# Substitutions in a minibinder against a CBS domain-containing protein

The target was a CBS domain-containing protein from Streptosporangiales.

Target sequence: MRIANVYRPLVFGCSVSATLPEVARRMTEKNIGALAVLEADRVAGVITERDLVTALATSDDPAGLSAGMCASSDIKTATLDEDTREVARRMLDHGIRHIPVDQDGRLIGMVSMRDLLALETLAP

Starting minibinder sequence: SSPLAKALVPFMTDEDFREMAEQLVKHGYYGFVTNEDGNIYFEKDGKSYKYTKEEFFDLWYDVIRN

Predicted complex (target, then binder):
Amino acid sequence: MRIANVYRPLVFGCSVSATLPEVARRMTEKNIGALAVLEADRVAGVITERDLVTALATSDDPAGLSAGMCASSDIKTATLDEDTREVARRMLDHGIRHIPVDQDGRLIGMVSMRDLLALETLAP
Amino acid sequence: SSPLAKALVPFMTDEDFREMAEQLVKHGYYGFVTNEDGNIYFEKDGKSYKYTKEEFFDLWYDVIRN
Repeated sequence: MRIANVYRPLVFGCSVSATLPEVARRMTEKNIGALAVLEADRVAGVITERDLVTALATSDDPAGLSAGMCASSDIKTATLDEDTREVARRMLDHGIRHIPVDQDGRLIGMVSMRDLLALETLAP
Repeated sequence: SSPLAKALVPFMTDEDFREMAEQLVKHGYYGFVTNEDGNIYFEKDGKSYKYTKEEFFDLWYDVIRN
């Protein structure tokens, strides 16, 4: 099956000015490992749990940093035409539960391991 | 926003808005993001939009239900 058939086109996000504690709280509340980072009403990047870990490891005051300061534009994504089983295997190999979906350099959605597993269980 | 949106949106969940977004994708809307401010951000024809949840409901209703 293709990612285009299973991805969720509505993504959780945060403002570019959100502090790292606010980002972490939102990830926890939404049970998600990545947030779109919005600047001037556009997606400017993605911040991940790994970015939070990196900030904790390298900053004297990580609680004072913002999503904009820590967001990465070089993240691993899936594309719409990829096979769902290949993406699931890649997620397992890298220990990730959510992967953003990219089209032409734009974040267009998200897919979770739970979504992929639920589809395989329901598919004949 | 419409009286219907004002009546219904307070009872709607993240999943409801996700389902609305899924339907709108088929009509050329994309890149939906819901932020901590409660607004829904999206794109259509290369332009960016920022709607409240009530405005998003009205958009969905006009596009899908009308």

All structures and effects on binding were computed, and none was checked by experiment.

## 1. E22R

E22R, in binder helix 2, was predicted to boost binding. Both side chains lay against target P9, but binder R18 gained a hydrogen bond to the backbone of target L10, so the benefit may have been indirect. This candidate became the template, the design on which further substitutions were made.

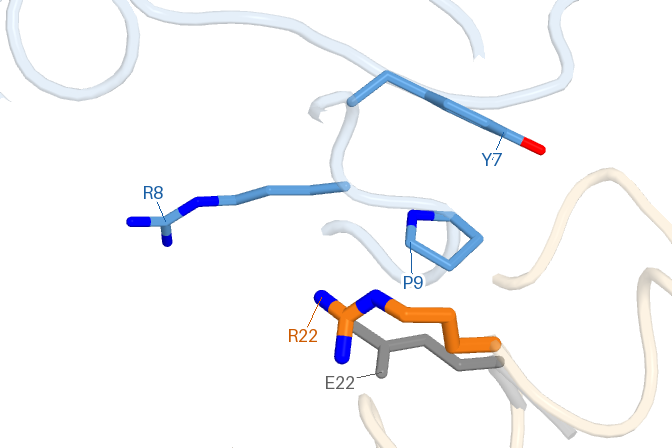
E22R with target Y7, R8 and P9, showing the old side chain in gray, the new one in orange and target residues in blue. These views use one predicted model apiece and draw its polar contacts as dashes; the text goes by what most predictions agree on, which may be fewer bonds.

## 2. R18W

Also in helix 2, R18W was predicted to diminish binding. Tryptophan touched target R8, P9 and L10 and removed a positive charge near R8. However, the hydrogen bond to the L10 backbone disappeared and binder R22 lost contact with target P9, suggesting that the bulky ring fitted poorly.

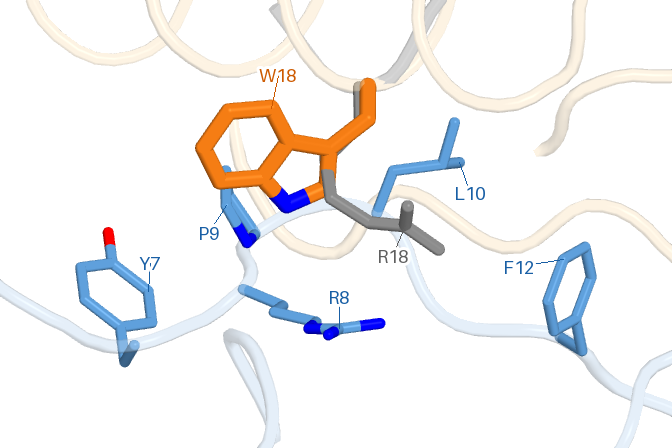
R18W with target Y7, R8, P9, L10 and F12.

## 3. E36L

The loop substitution E36L left predicted binding essentially unchanged. Leucine preserved the contacts with target C14 and R26, and a backbone hydrogen bond with target G13 replaced the bond to the S15 backbone. Binder T34 lost contact with target L10. These changes may have balanced out, and E36 was retained.

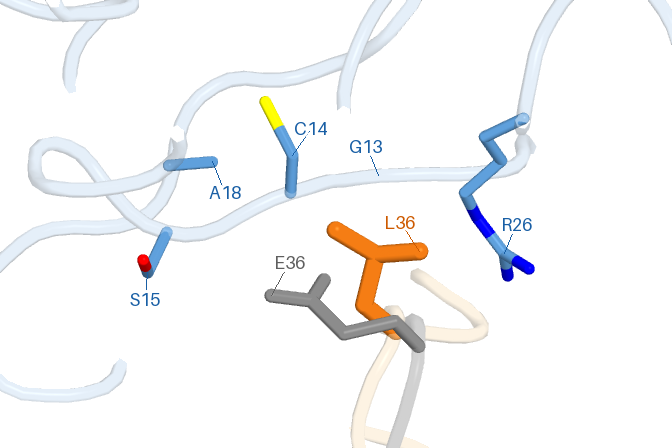
E36L with target G13, C14, S15, A18 and R26.

## 4. R22P and I40M

Together, R22P in helix 2 and I40M in strand 2 were predicted to diminish binding. The two positions still touched target P9 and L10, respectively, but binder A21 no longer reached L10. Proline lacks an amide hydrogen and may have distorted the helix, although neither substitution was tested alone.

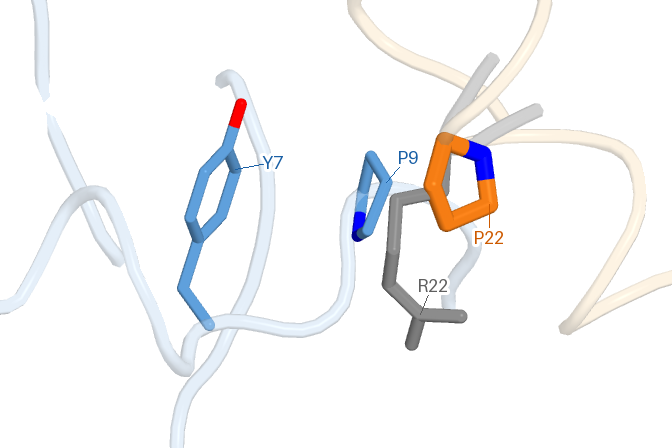
R22P with target Y7 and P9.

## 5. F32V

F32V, in strand 1, was predicted to diminish binding sharply. In the template, F32 rested against target P9 and L10 and formed backbone hydrogen bonds with P9 and V11. The candidate could not be placed reliably on the target, which suggested that valine was too small to replace the ring as an anchor.

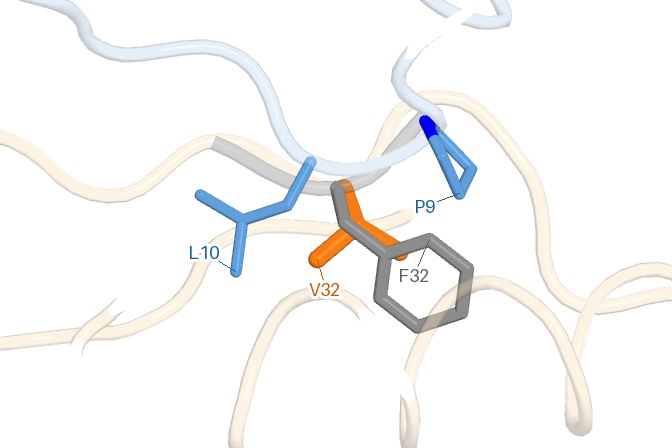
F32V with target P9 and L10.

## 6. F32W

The F32W candidate was also predicted to diminish binding greatly. No dependable bound arrangement emerged, so its contacts could not be assessed. Aromatic character alone was apparently insufficient, and the surface at target P9 and L10 seemed to suit the size and shape of phenylalanine.

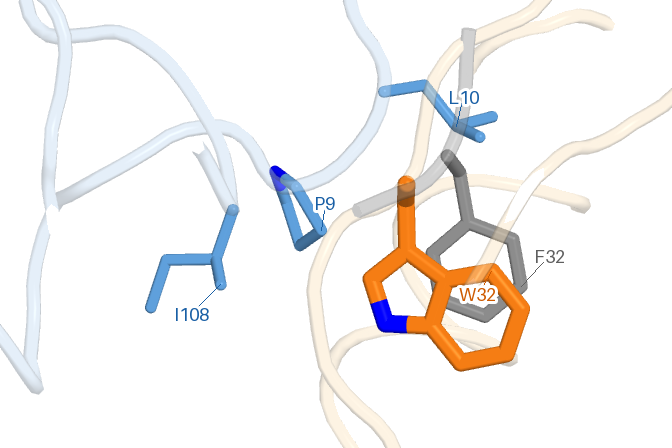
F32W with target P9, L10 and I108.

## 7. T34M

In strand 1, T34M was predicted to boost binding. Methionine kept the contact with target F12 and the hydrogen bonds from its backbone to target V11, G13 and R26. Contact with target L10 was lost, as was the bond from binder N35 to the target S15 backbone. A flexible, nonpolar side chain may have suited F12 better, but the contacts did not explain the gain. T34M joined E22R in the template.

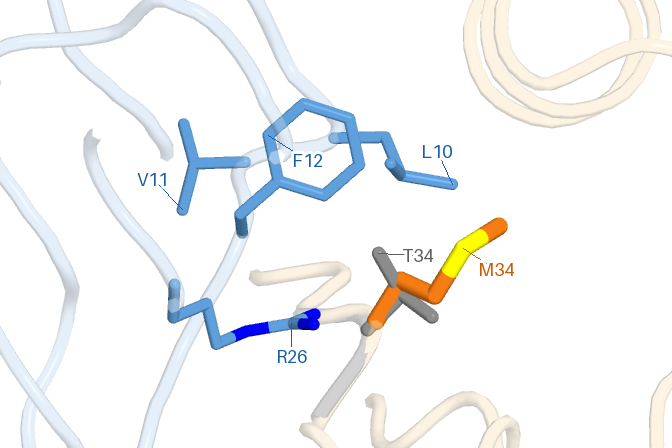
T34M with target L10, V11, F12 and R26.

## 8. N35Y and Y41R

Combining N35Y in strand 1 with Y41R in strand 2 was predicted to diminish binding. Both new residues hydrogen-bonded to target D41. In exchange, position 35 lost its packing and hydrogen bond with target C14, position 41 no longer lay against target L38, and binder E36 lost its bond to the target S15 backbone. The new polar contacts apparently did not compensate, though the two effects could not be separated.

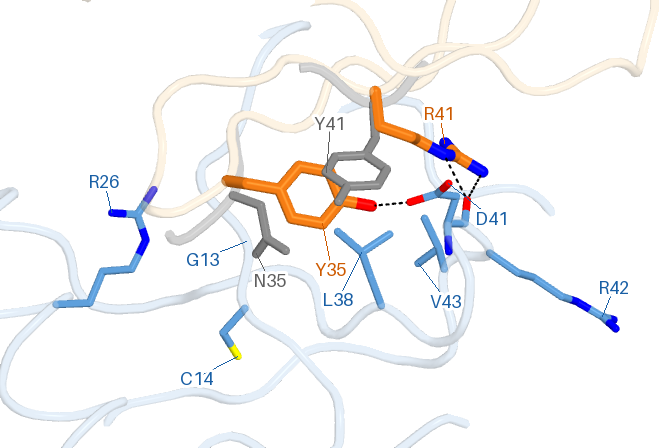
N35Y and Y41R with target residues including C14, R26, L38 and D41.

## 9. R65F

R65F made no appreciable difference to predicted binding. Neither side chain at this helix 3 position maintained contact with the target, consistent with a site outside the interface. The template kept R65.

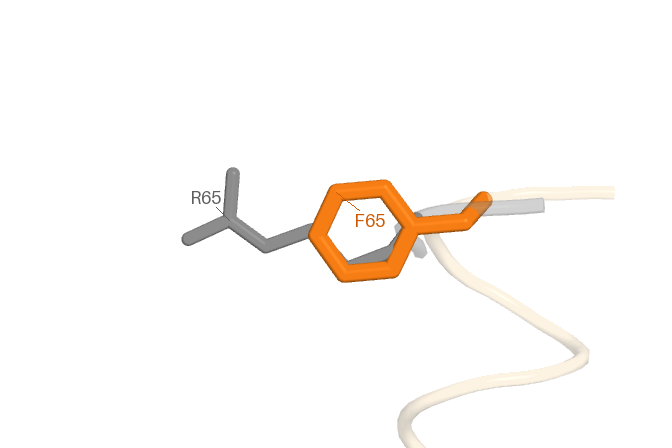
R65F, with no target residue near enough to be drawn.

## 10. R18T and Y30S

R18T in helix 2, paired with the loop substitution Y30S, was predicted to boost binding. Threonine gave up the hydrogen bond to the target L10 backbone but touched target R8 without a repelling charge, and binder E15 formed a salt bridge with R8. Serine kept a hydrogen bond to target R106 while losing tyrosine's packing against R106 and I108. Binder K50 also gained contact with target D41.

Reduced repulsion at position 18 was a plausible cause, although binder R22 now approached target R8 and neither substitution was isolated. Both were carried into the template.

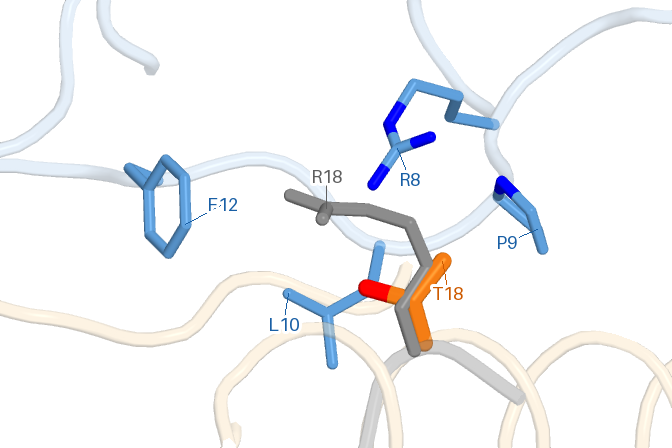
R18T with target R8, P9, L10 and F12.

## 11. V25I

Predicted binding stayed about level with V25I in helix 2. Isoleucine touched target P9, as valine had. Binder T18 gained contact with target L10 while binder A21 lost it, and binder R22 was no longer close to target R8. The extra carbon offered no evident advantage and was not adopted.

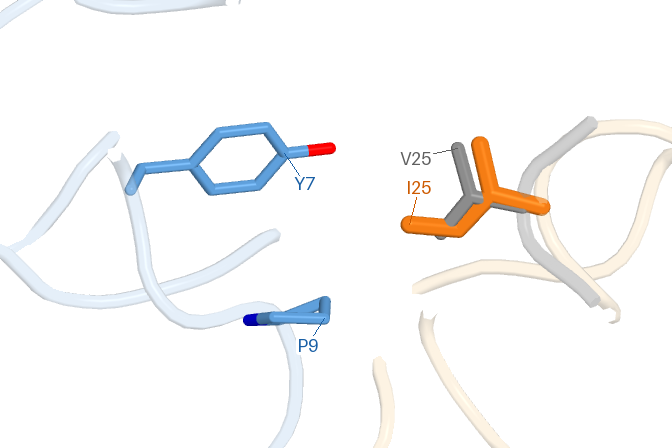
V25I with target Y7 and P9.

## 12. A21V

A21V, one helical turn away, had little effect on predicted binding. Valine reached target P9 as well as L10, but binder F32 lost its packing against P9. One nonpolar contact seemed simply to replace another, and A21 remained in the template.

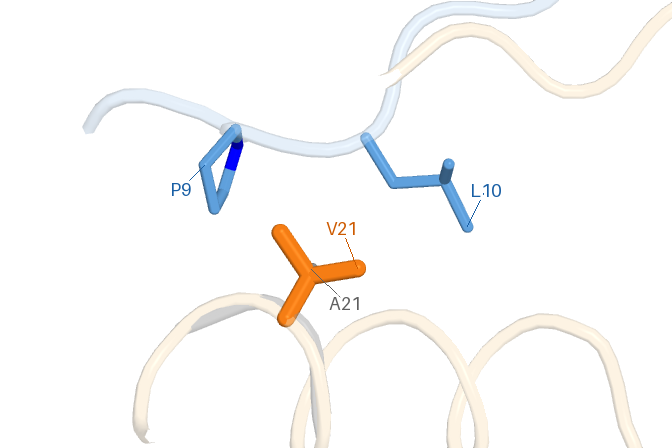
A21V with target P9 and L10.

## 13. F32R and Y41F

The pair F32R and Y41F was predicted to diminish binding severely. Arginine hydrogen-bonded to the target backbone at P9, V11 and L107 but lacked the ring's packing against P9 and L10. Binder F41 touched target D41 but no longer L38. Binder A21, S30 and M34 lost interactions with target L10, R106 and R26, respectively.

New contacts, including a salt bridge from binder K50 to target D41, did not offset the losses. The earlier single substitutions at position 32 pointed to F32R as the likely cause, without excluding a role for Y41F.

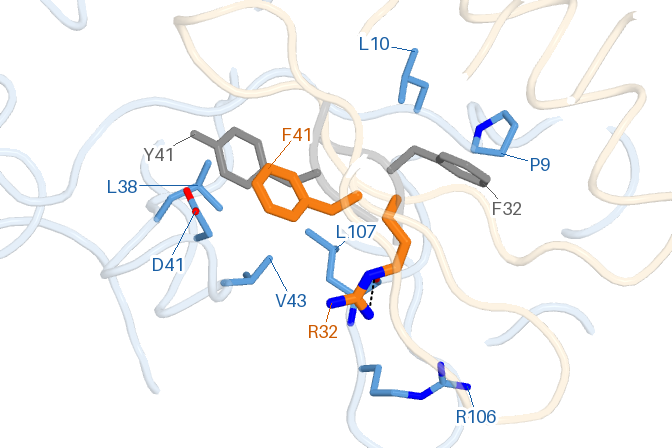
F32R and Y41F with target residues including P9, L10, L38, D41 and L107.

## 14. V33Y

V33Y, in strand 1, was predicted to diminish binding. Valine sat against a nonpolar patch formed by target V11, A36 and L38. Tyrosine exchanged L38 for target V43 and L107 and hydrogen-bonded to the L107 backbone. Despite some gains elsewhere, binder N35 lost its hold on target C14 and binder A21 lost target L10, suggesting that the larger ring displaced other parts of the interface.

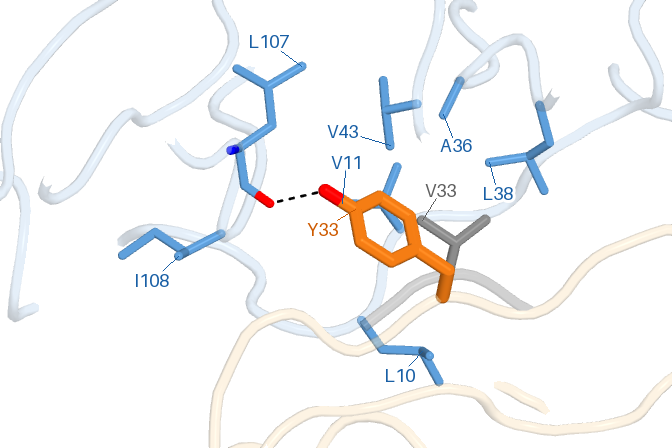
V33Y with target residues including V11, A36, L38, V43 and L107.

## 15. F32D

F32D was predicted to diminish binding drastically. Modeling gave no trustworthy placement for this candidate. A short, charged side chain was presumably ill suited to covering nonpolar target P9 and L10, in keeping with the other replacements of F32.

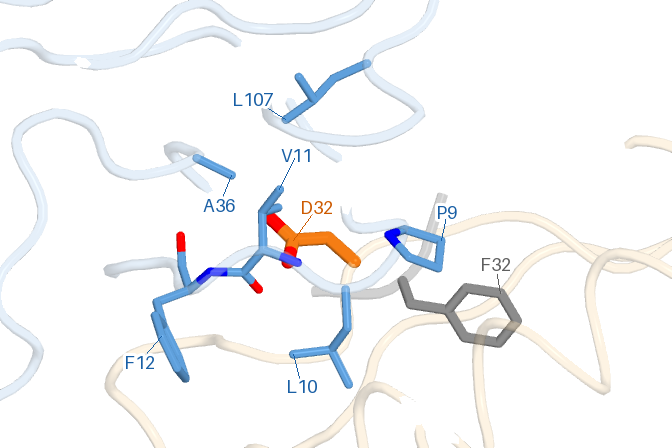
F32D, laid onto the template's pose, with target residues including P9, L10 and V11.

## 16. V25L and M34R

Introducing V25L with M34R was predicted to diminish binding greatly. Leucine still touched target P9, while arginine kept methionine's interactions and added contact with target L10. Binder K50 lost contact with target D41, and binder R22 no longer lay near target R8. These modest changes did not account for so large an effect. A positive charge beside target L10, F12 and R26 may have been costly, but V25L could also have contributed.

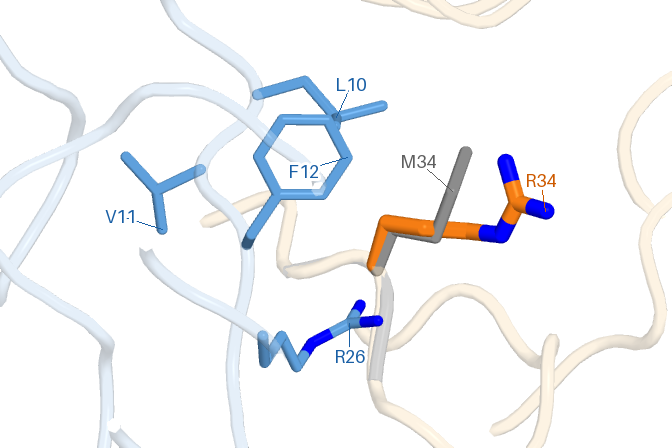
M34R with target L10, V11, F12 and R26.

## 17. D14F and T18V

With D14F and T18V, both in helix 2, predicted binding was roughly unaltered. Phenylalanine traded the salt bridge with target K30 for broader contact across target L10, V11 and F12, and valine touched L10 instead of target R8. Binder R22 gained a hydrogen bond to the target Y7 backbone, whereas binder A21 and K50 lost their contacts. Gains and losses appeared to cancel, and the template was kept.

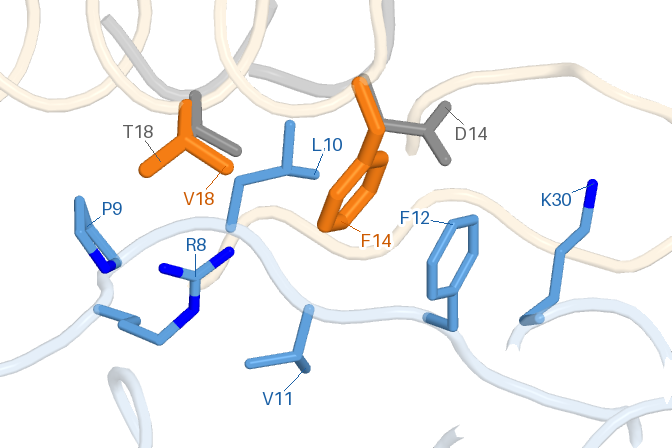
D14F and T18V with target residues including R8, L10, F12 and K30.

## Final design and predicted preferences

The best design was candidate 10, carrying R18T, E22R, Y30S and T34M. Together these were predicted to boost binding greatly over the starting design, and the interface was modeled with confidence.

Final sequence: SSPLAKALVPFMTDEDFTEMARQLVKHGYSGFVMNEDGNIYFEKDGKSYKYTKEEFFDLWYDVIRN

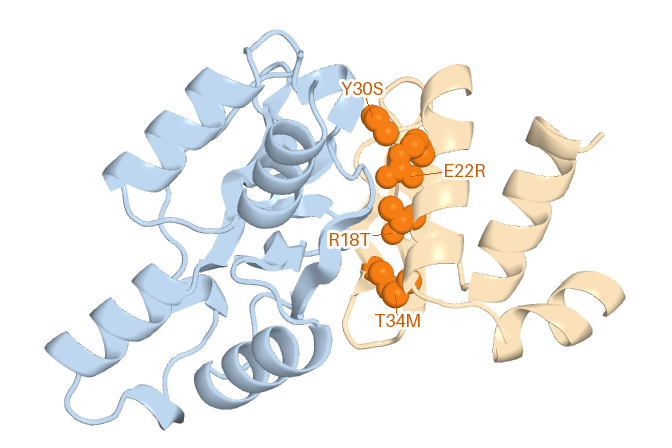
The final complex, with the target in pale blue, the binder in pale orange and the side chains that differ from the start as orange spheres.

The predictions favored a binder whose strand 1 and following loop, residues 32 to 36, hydrogen-bonded along the target backbone from V11 to S15. The preferred side chains were phenylalanine at 32 against target P9 and L10, compact valine at 33 against V11, A36 and L38, and methionine at 34 against F12. Binder N35 and Y41 covered target L38 and were best retained, although they were changed only in double substitutions.

Around this core, the models favored arginine at 22 and a small, uncharged residue at 18, the latter introduced together with serine at 30. Acidic binder residues D14, E15 and E43 paired with target K30, R8 and R106, though the first pairing appeared replaceable by nonpolar contact. A21V, V25I, E36L and R65F were tolerated without benefit. The predictions argued against replacing F32 or placing bulky rings at 18 or 33 and, less certainly, against proline at 22 or arginine at 34.